# Reading a Nanobody Interface on a PIN Domain, One Replacement at a Time

One arginine stands out on this target surface. It sits in a loop just after a helix that ends in a tyrosine, and its positive charge invites acidic partners. Around the pair lie greasy and polar patches that a binder can also use. The target is a PIN domain-containing protein from the Parcubacteria group; PIN domains are best known as RNA-cutting enzymes. The binder is a nanobody, a single antibody domain that makes contact mainly through three loops, CDR1, CDR2 and CDR3.

Target sequence: MRALVDADFLVALAKEDDSNHQKALVKVAELKDATIFITPFTVSEAVTVLSYKVSQNAARALLTSLRQKNFIELPMDKATIEQADKIFLTRKERGVSWIDRFNAALVKSYRLDCILSFDKFYKKVGIPDLF

Starting nanobody: QVQLQESGGGLVQAGGSLRLSCAASGSSGKILETDWDRQAPGKQRELVATIINNGFTYYADSVKGRFTISRDNAKNTVYLQMNSLKPEDTAVYYCNALVQLRDGNLKRYWGQGTQVTVSS

Residues are numbered sequentially along each chain as shown, not by an antibody scheme. The arginine is the target's Arg111 and the tyrosine is its Tyr110. In the starting model, the binder's Asp35 and Asp37 form salt bridges with Arg111, and the binder's Asn96 hydrogen-bonds to it. Binder Leu98 rests against target Ser109 and Tyr110, while CDR2 covers a neighbouring patch that includes target Ile72, Glu73 and Pro75.

Every structure and every effect described here comes from computation; no experiment has checked any of them.

Each variant is compared with the baseline, meaning the best design so far. A replacement joins the baseline only when the variant is predicted to improve on it.

## 1. N54L

Q: Should N54L, in CDR2, be considered a gain-of-binding variant?

A: No, predicted binding is neutral, and the baseline stays as it is. In the baseline, the side chain of binder Asn54 hydrogen-bonds to the backbone of target Glu73. Leucine cannot make that bond. In the variant's model the nanobody sits differently on the target, and Leu54 lies against target Leu13 and Leu25 instead. A greasy side chain plausibly favours greasy neighbours. Because the placement changes, this result says little about how much Asn54 matters at the original site.

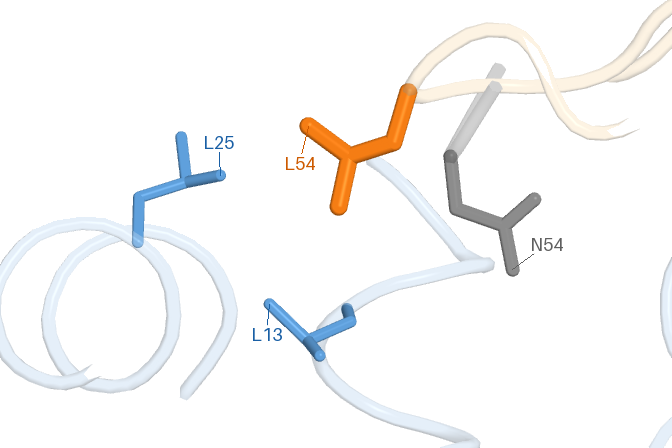
Close-up of N54L, with the old side chain in gray, the new one in orange and target residues Leu13 and Leu25 in blue. In every panel, a dashed line is a polar contact in that particular model; the text follows the consensus of the predictions, so the two can differ.

## 2. L32A

Q: Describe the binding consequence of the L32A variant, in CDR1.

A: Decline, and a large one by prediction; the baseline keeps Leu32. This leucine makes only slight contact with target Tyr110, and with alanine the model no longer settles on a dependable placement, so no new contacts can be read. So small a contact does not explain so large a loss. One possible inference is that the bulk of Leu32 helps support the binder's own loop.

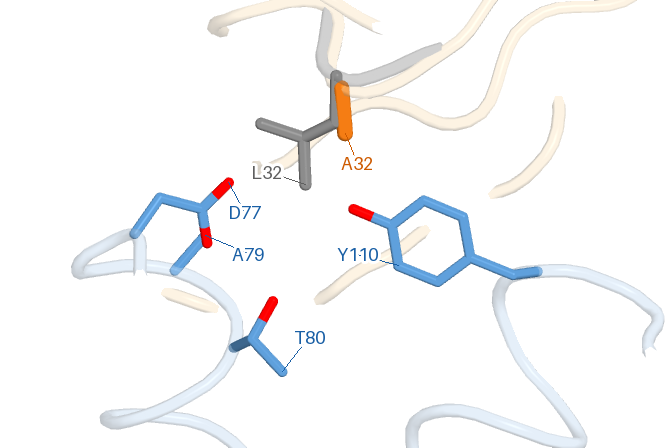
Close-up of L32A, with target residues Asp77, Ala79, Thr80 and Tyr110.

## 3. L98S

Q: Is binding to the target preserved, improved, or reduced following L98S, in CDR3?

A: Reduced, with a large predicted drop, so Leu98 remains in the baseline. There it packs against target Ser109 and Tyr110. Serine is smaller and polar, and the variant yields no placement that can be trusted. The likely reason is that serine offers too little greasy surface to the ring of Tyr110.

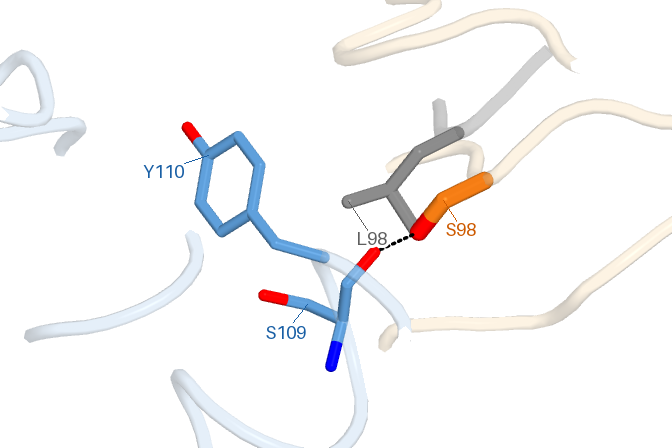
Close-up of L98S, with target residues Ser109 and Tyr110.

## 4. L32I

Q: Should L32I, back in CDR1, be considered a gain-of-binding variant?

A: No, it is predicted to lose binding, and by a wide margin. The baseline is unchanged. Isoleucine has the same number of atoms as leucine and is just as greasy, but it branches closer to the backbone. Once again Leu32 starts with only a light touch on target Tyr110, and once again the variant has no reliable modelled placement. The contacts do not account for the loss. Taken with L32A, it hints that the shape of this side chain matters as well as its size.

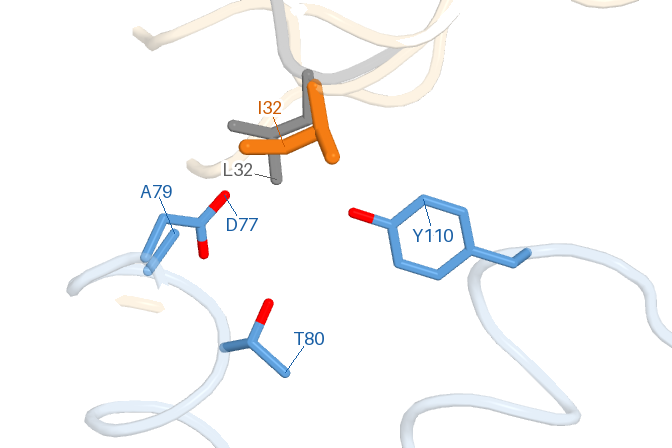
Close-up of L32I, with target residues Asp77, Ala79, Thr80 and Tyr110.

## 5. L98I

Q: Describe the binding consequence of the L98I variant, in CDR3.

A: Decline, again a large one in the predictions, and the baseline holds on to Leu98. The leucine lies against target Ser109 and Tyr110; with isoleucine, the model finds no convincing way to dock the nanobody. Greasiness is kept here, so its loss cannot be the whole story at this position. The side chain's shape probably matters too.

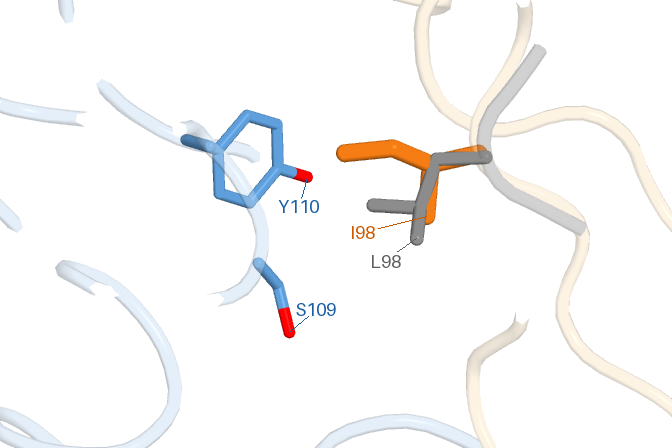
Close-up of L98I, with target residues Ser109 and Tyr110.

## 6. F56M

Q: Is binding to the target preserved, improved, or reduced following F56M, in CDR2?

A: Improved, according to the prediction, and Met56 enters the baseline. Phe56 packs against target Ile72 and Glu73, and Met56 packs against the same two residues. The list of contacts therefore does not explain the gain. Methionine is greasy like phenylalanine but slimmer and more flexible, which may let it settle more easily against Ile72.

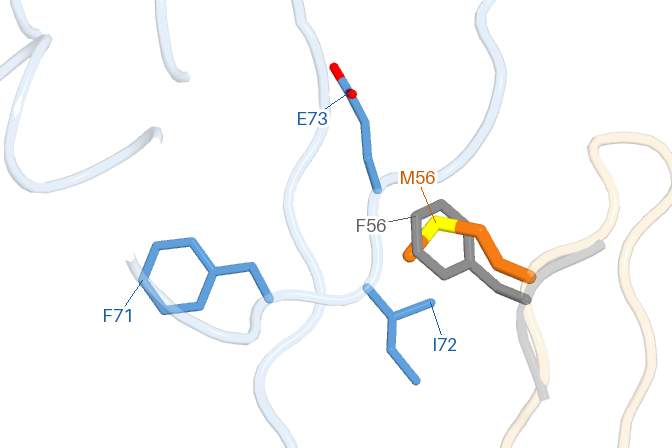
Close-up of F56M, with target residues Phe71, Ile72 and Glu73.

## 7. E33S

Q: Should E33S, in CDR1, be considered a gain-of-binding variant?

A: Yes, it is predicted to gain binding, and Ser33 joins Met56 in the baseline. Glu33 packs against target Tyr110, whereas the shorter Ser33 only grazes it. Contact shrinks while the predicted result gets better, so contact alone is not the explanation. Perhaps a small, uncharged side chain is simply easier to accommodate beside the tyrosine than a charged one.

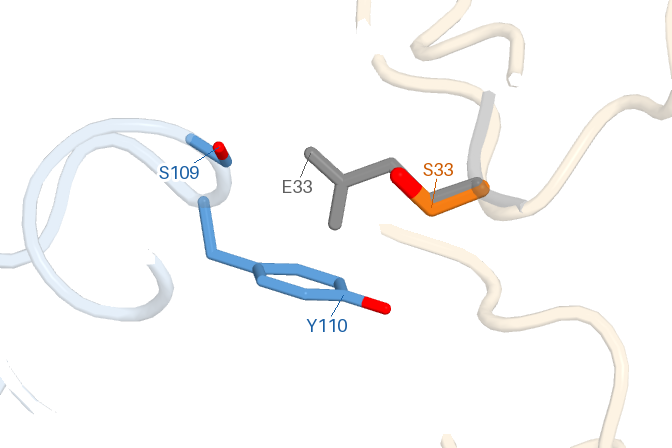
Close-up of E33S, with target residues Ser109 and Tyr110.

## 8. Y58R

Q: Describe the binding consequence of the Y58R variant, in CDR2.

A: Decline, with a large predicted loss, and Tyr58 stays in the baseline. Its side chain packs against target Arg2, Thr35 and Ile72. With arginine, no well-defined placement emerges from the model. A plausible reason is charge: the replacement brings a second positive group towards Arg2, where an uncharged aromatic ring sat before.

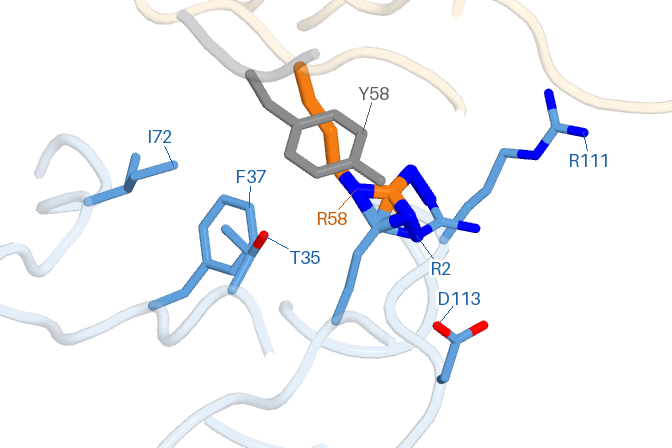
Close-up of Y58R, with target residues Arg2, Thr35, Phe37, Ile72, Arg111 and Asp113.

## 9. Y58R and N96R

Q: Is binding to the target preserved, improved, or reduced following Y58R in CDR2 together with N96R in CDR3?

A: Reduced, by a large predicted amount, and neither replacement is carried forward. Tyr58 packs against target Arg2, Thr35 and Ile72, and Asn96 hydrogen-bonds to target Arg111. The double variant has no placement clear enough to show what the two new arginines do. Each would probably bring positive charge near a target arginine. Since Y58R alone already shows a large predicted loss, the share due to N96R cannot be separated.

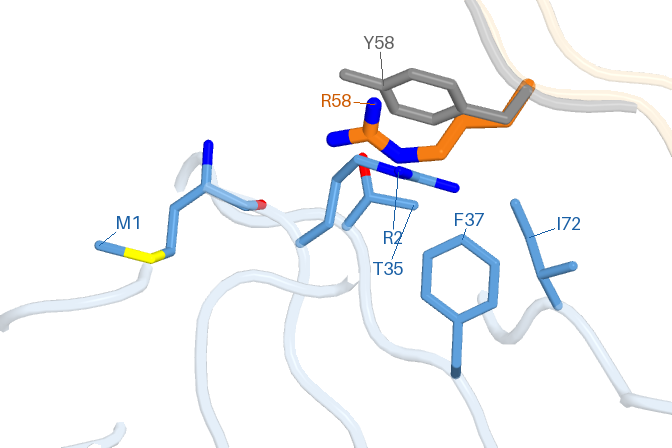
Close-up of Y58R in the double variant, with target residues Met1, Arg2, Thr35, Phe37 and Ile72.

## 10. I52L and N53S

Q: Should I52L combined with N53S, neighbours in CDR2, be considered a gain-of-binding variant?

A: Yes, the pair is predicted to gain binding, and both replacements enter the baseline. Ile52 packs against target Pro75 and Tyr110; Leu52 keeps both and adds Leu74. Position 53 makes only faint contact with target Pro75 and Asp77, as asparagine or as serine. Elsewhere, binder Ser33 now packs against Tyr110. The extra greasy contact with Leu74 may contribute, but the two replacements are never tested apart, so neither can claim the gain.

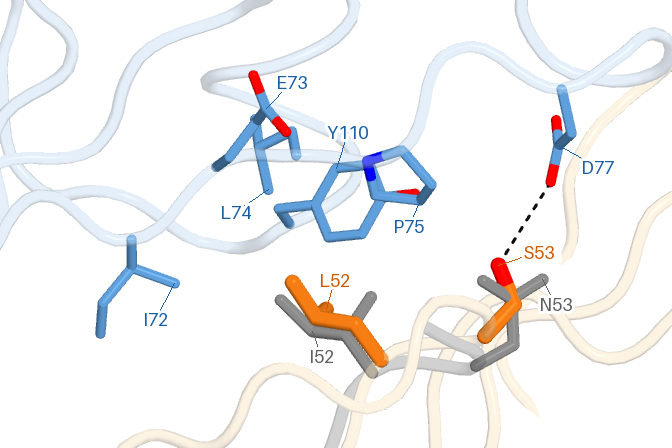
Close-up of I52L and N53S, with target residues Ile72, Glu73, Leu74, Pro75, Asp77 and Tyr110.

## 11. L98Q

Q: Describe the binding consequence of the L98Q variant, in CDR3.

A: Decline, and the predicted loss is large; Leu98 is retained. Here the contacts can be read. Leu98 packs against both Ser109 and Tyr110 of the target, while Gln98 keeps Ser109 and loses Tyr110. Glutamine is long enough to reach across but polar, so it is probably a poor partner for the tyrosine's ring.

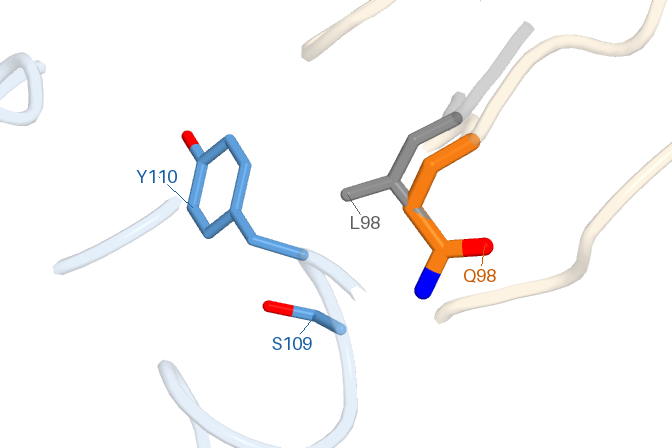
Close-up of L98Q, with target residues Ser109 and Tyr110.

## 12. K30G and Y58T

Q: Is binding to the target preserved, improved, or reduced following K30G in CDR1 together with Y58T in CDR2?

A: Preserved, as far as the prediction can tell, and the baseline does not change. Lys30 forms a salt bridge with target Asp77, and Gly30 has no steady contact. Tyr58 packs against target Arg2, Thr35, Phe37 and Ile72; Thr58 keeps all but Arg2. Binder Leu52 also loses Pro75, while Met56 gains Glu73. Several contacts go and one arrives, yet the predicted result barely moves, which the contacts do not explain.

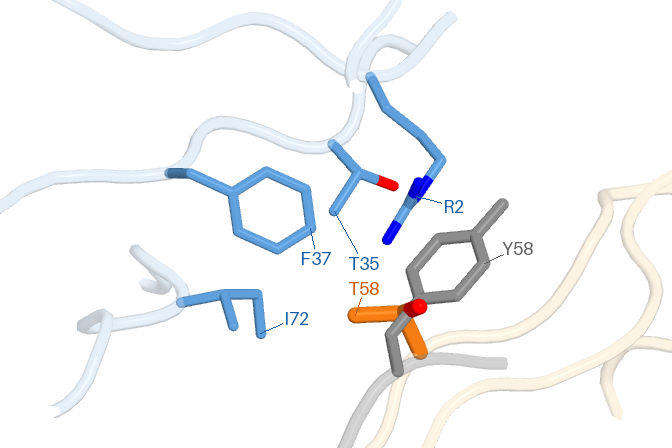
Close-up of Y58T in the double variant, with target residues Arg2, Thr35, Phe37 and Ile72.

## 13. Y58T

Q: Should Y58T, on its own this time, be considered a gain-of-binding variant?

A: No, predicted binding is neutral, and the baseline keeps Tyr58. The tyrosine packs against target Arg2, Thr35, Phe37 and Ile72. Threonine still packs against the last three and hydrogen-bonds to Arg2, while binder Met56 gains contact with Glu73. The new hydrogen bond may offset the lost aromatic surface. Unlike arginine, threonine brings no positive charge towards Arg2.

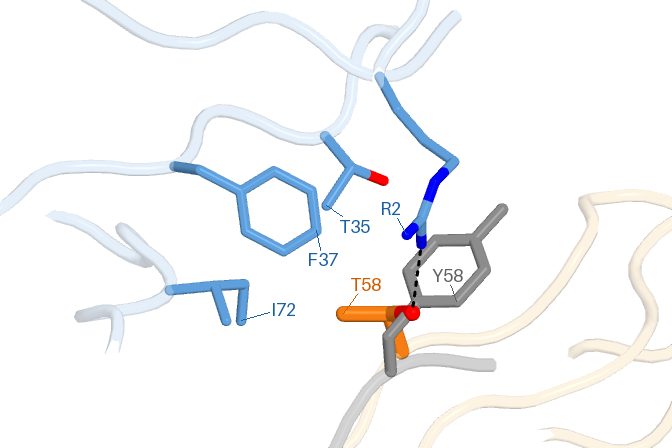
Close-up of Y58T, with target residues Arg2, Thr35, Phe37 and Ile72.

## 14. K107D

Q: Describe the binding consequence of the K107D variant, in CDR3.

A: None, by prediction, so the baseline stands. Neither Lys107 nor Asp107 has a steady contact with the target. The replacement turns a positive charge into a negative one, but with no target partner close by, the swap probably has little to act on.

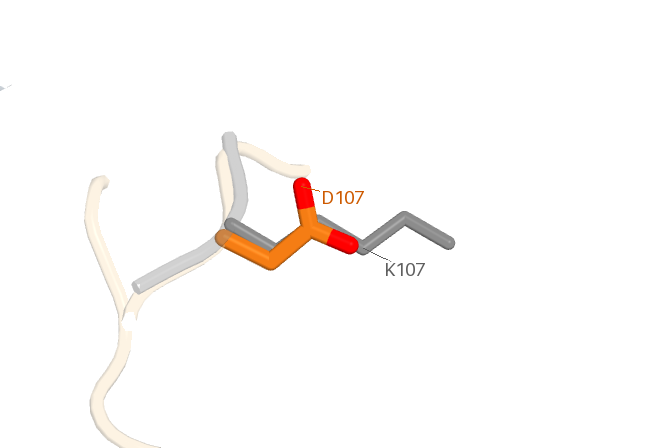
Close-up of K107D, where no target residue is near enough to be drawn.

## 15. S33K

Q: Is binding to the target preserved, improved, or reduced following S33K, in CDR1?

A: Reduced, with a large predicted loss, and Ser33 stays. Both serine and lysine pack against target Tyr110, but Lys33 also places a positive charge close to Arg111. In the same model, binder Asn96 loses its hydrogen bond to Arg111 and Leu98 loses its packing on Tyr110, while Met56 gains contact with Glu73. Repulsion between the two positive charges is a likely contributor.

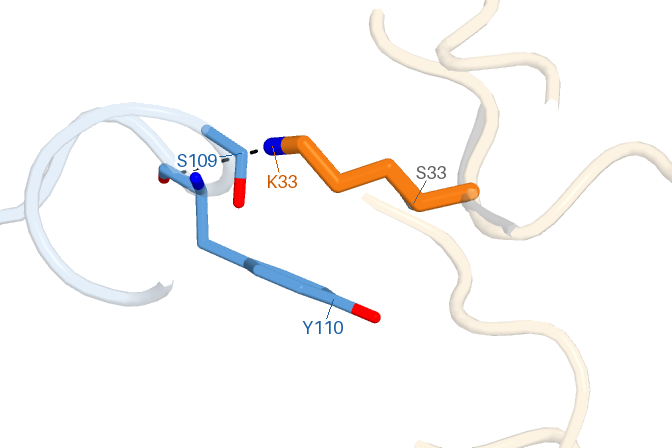
Close-up of S33K, with target residues Ser109 and Tyr110.

## The final design

The best design overall is the baseline reached with I52L and N53S. It carries F56M, E33S, I52L and N53S, and its predicted improvement over the starting nanobody is large.

Final nanobody: QVQLQESGGGLVQAGGSLRLSCAASGSSGKILSTDWDRQAPGKQRELVATILSNGMTYYADSVKGRFTISRDNAKNTVYLQMNSLKPEDTAVYYCNALVQLRDGNLKRYWGQGTQVTVSS

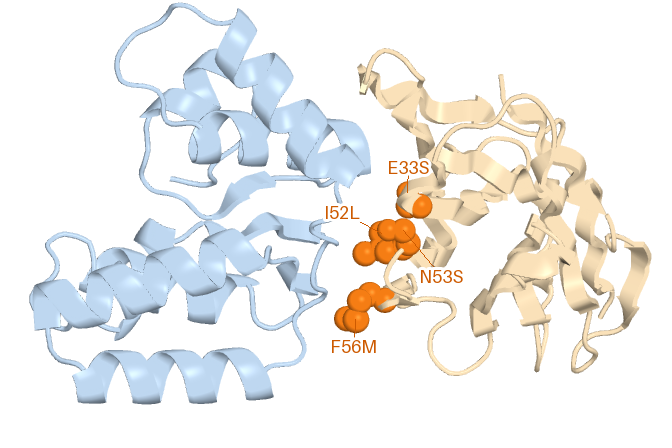
The whole final complex, with the target in pale blue, the binder in pale orange and the side chains that differ from the start as orange spheres.

## What this target wants from a binder

The predictions favor a binder that meets Arg111 with negative or neutral polar groups. In the final model, Asp35 and Asp37 form salt bridges with it and Asn96 hydrogen-bonds to it. None of the three is tested alone, so their importance is inferred from contacts. Adding positive charge nearby looks risky, as S33K suggests.

Beside Arg111, Tyr110 wants a greasy partner of the right shape. Leucine at 98 is the clearest preference, since serine, isoleucine and glutamine all bring large predicted losses. Leucine at 32 is also strongly favored over alanine and isoleucine, though its slight target contact does not say why. At 33, small and uncharged serine is preferred to glutamate, and far more to lysine.

In CDR2, methionine at 56 is favored over phenylalanine against Ile72. Leucine at 52 with serine at 53 is favored as a pair, with credit unresolved. Position 58 accepts tyrosine or threonine, but arginine beside Arg2 is best avoided. Asn54 suits the backbone of Glu73, although the neutral N54L variant, which docks differently, leaves its value uncertain.

Some positions look more forgiving. Position 107 tolerates a reversal of charge, and losing Lys30's salt bridge to Asp77 shows no clear cost when combined with Y58T. Contacts at the rim, such as those of Asp103 and Asn105 with target Lys86, are present in the final model but untested.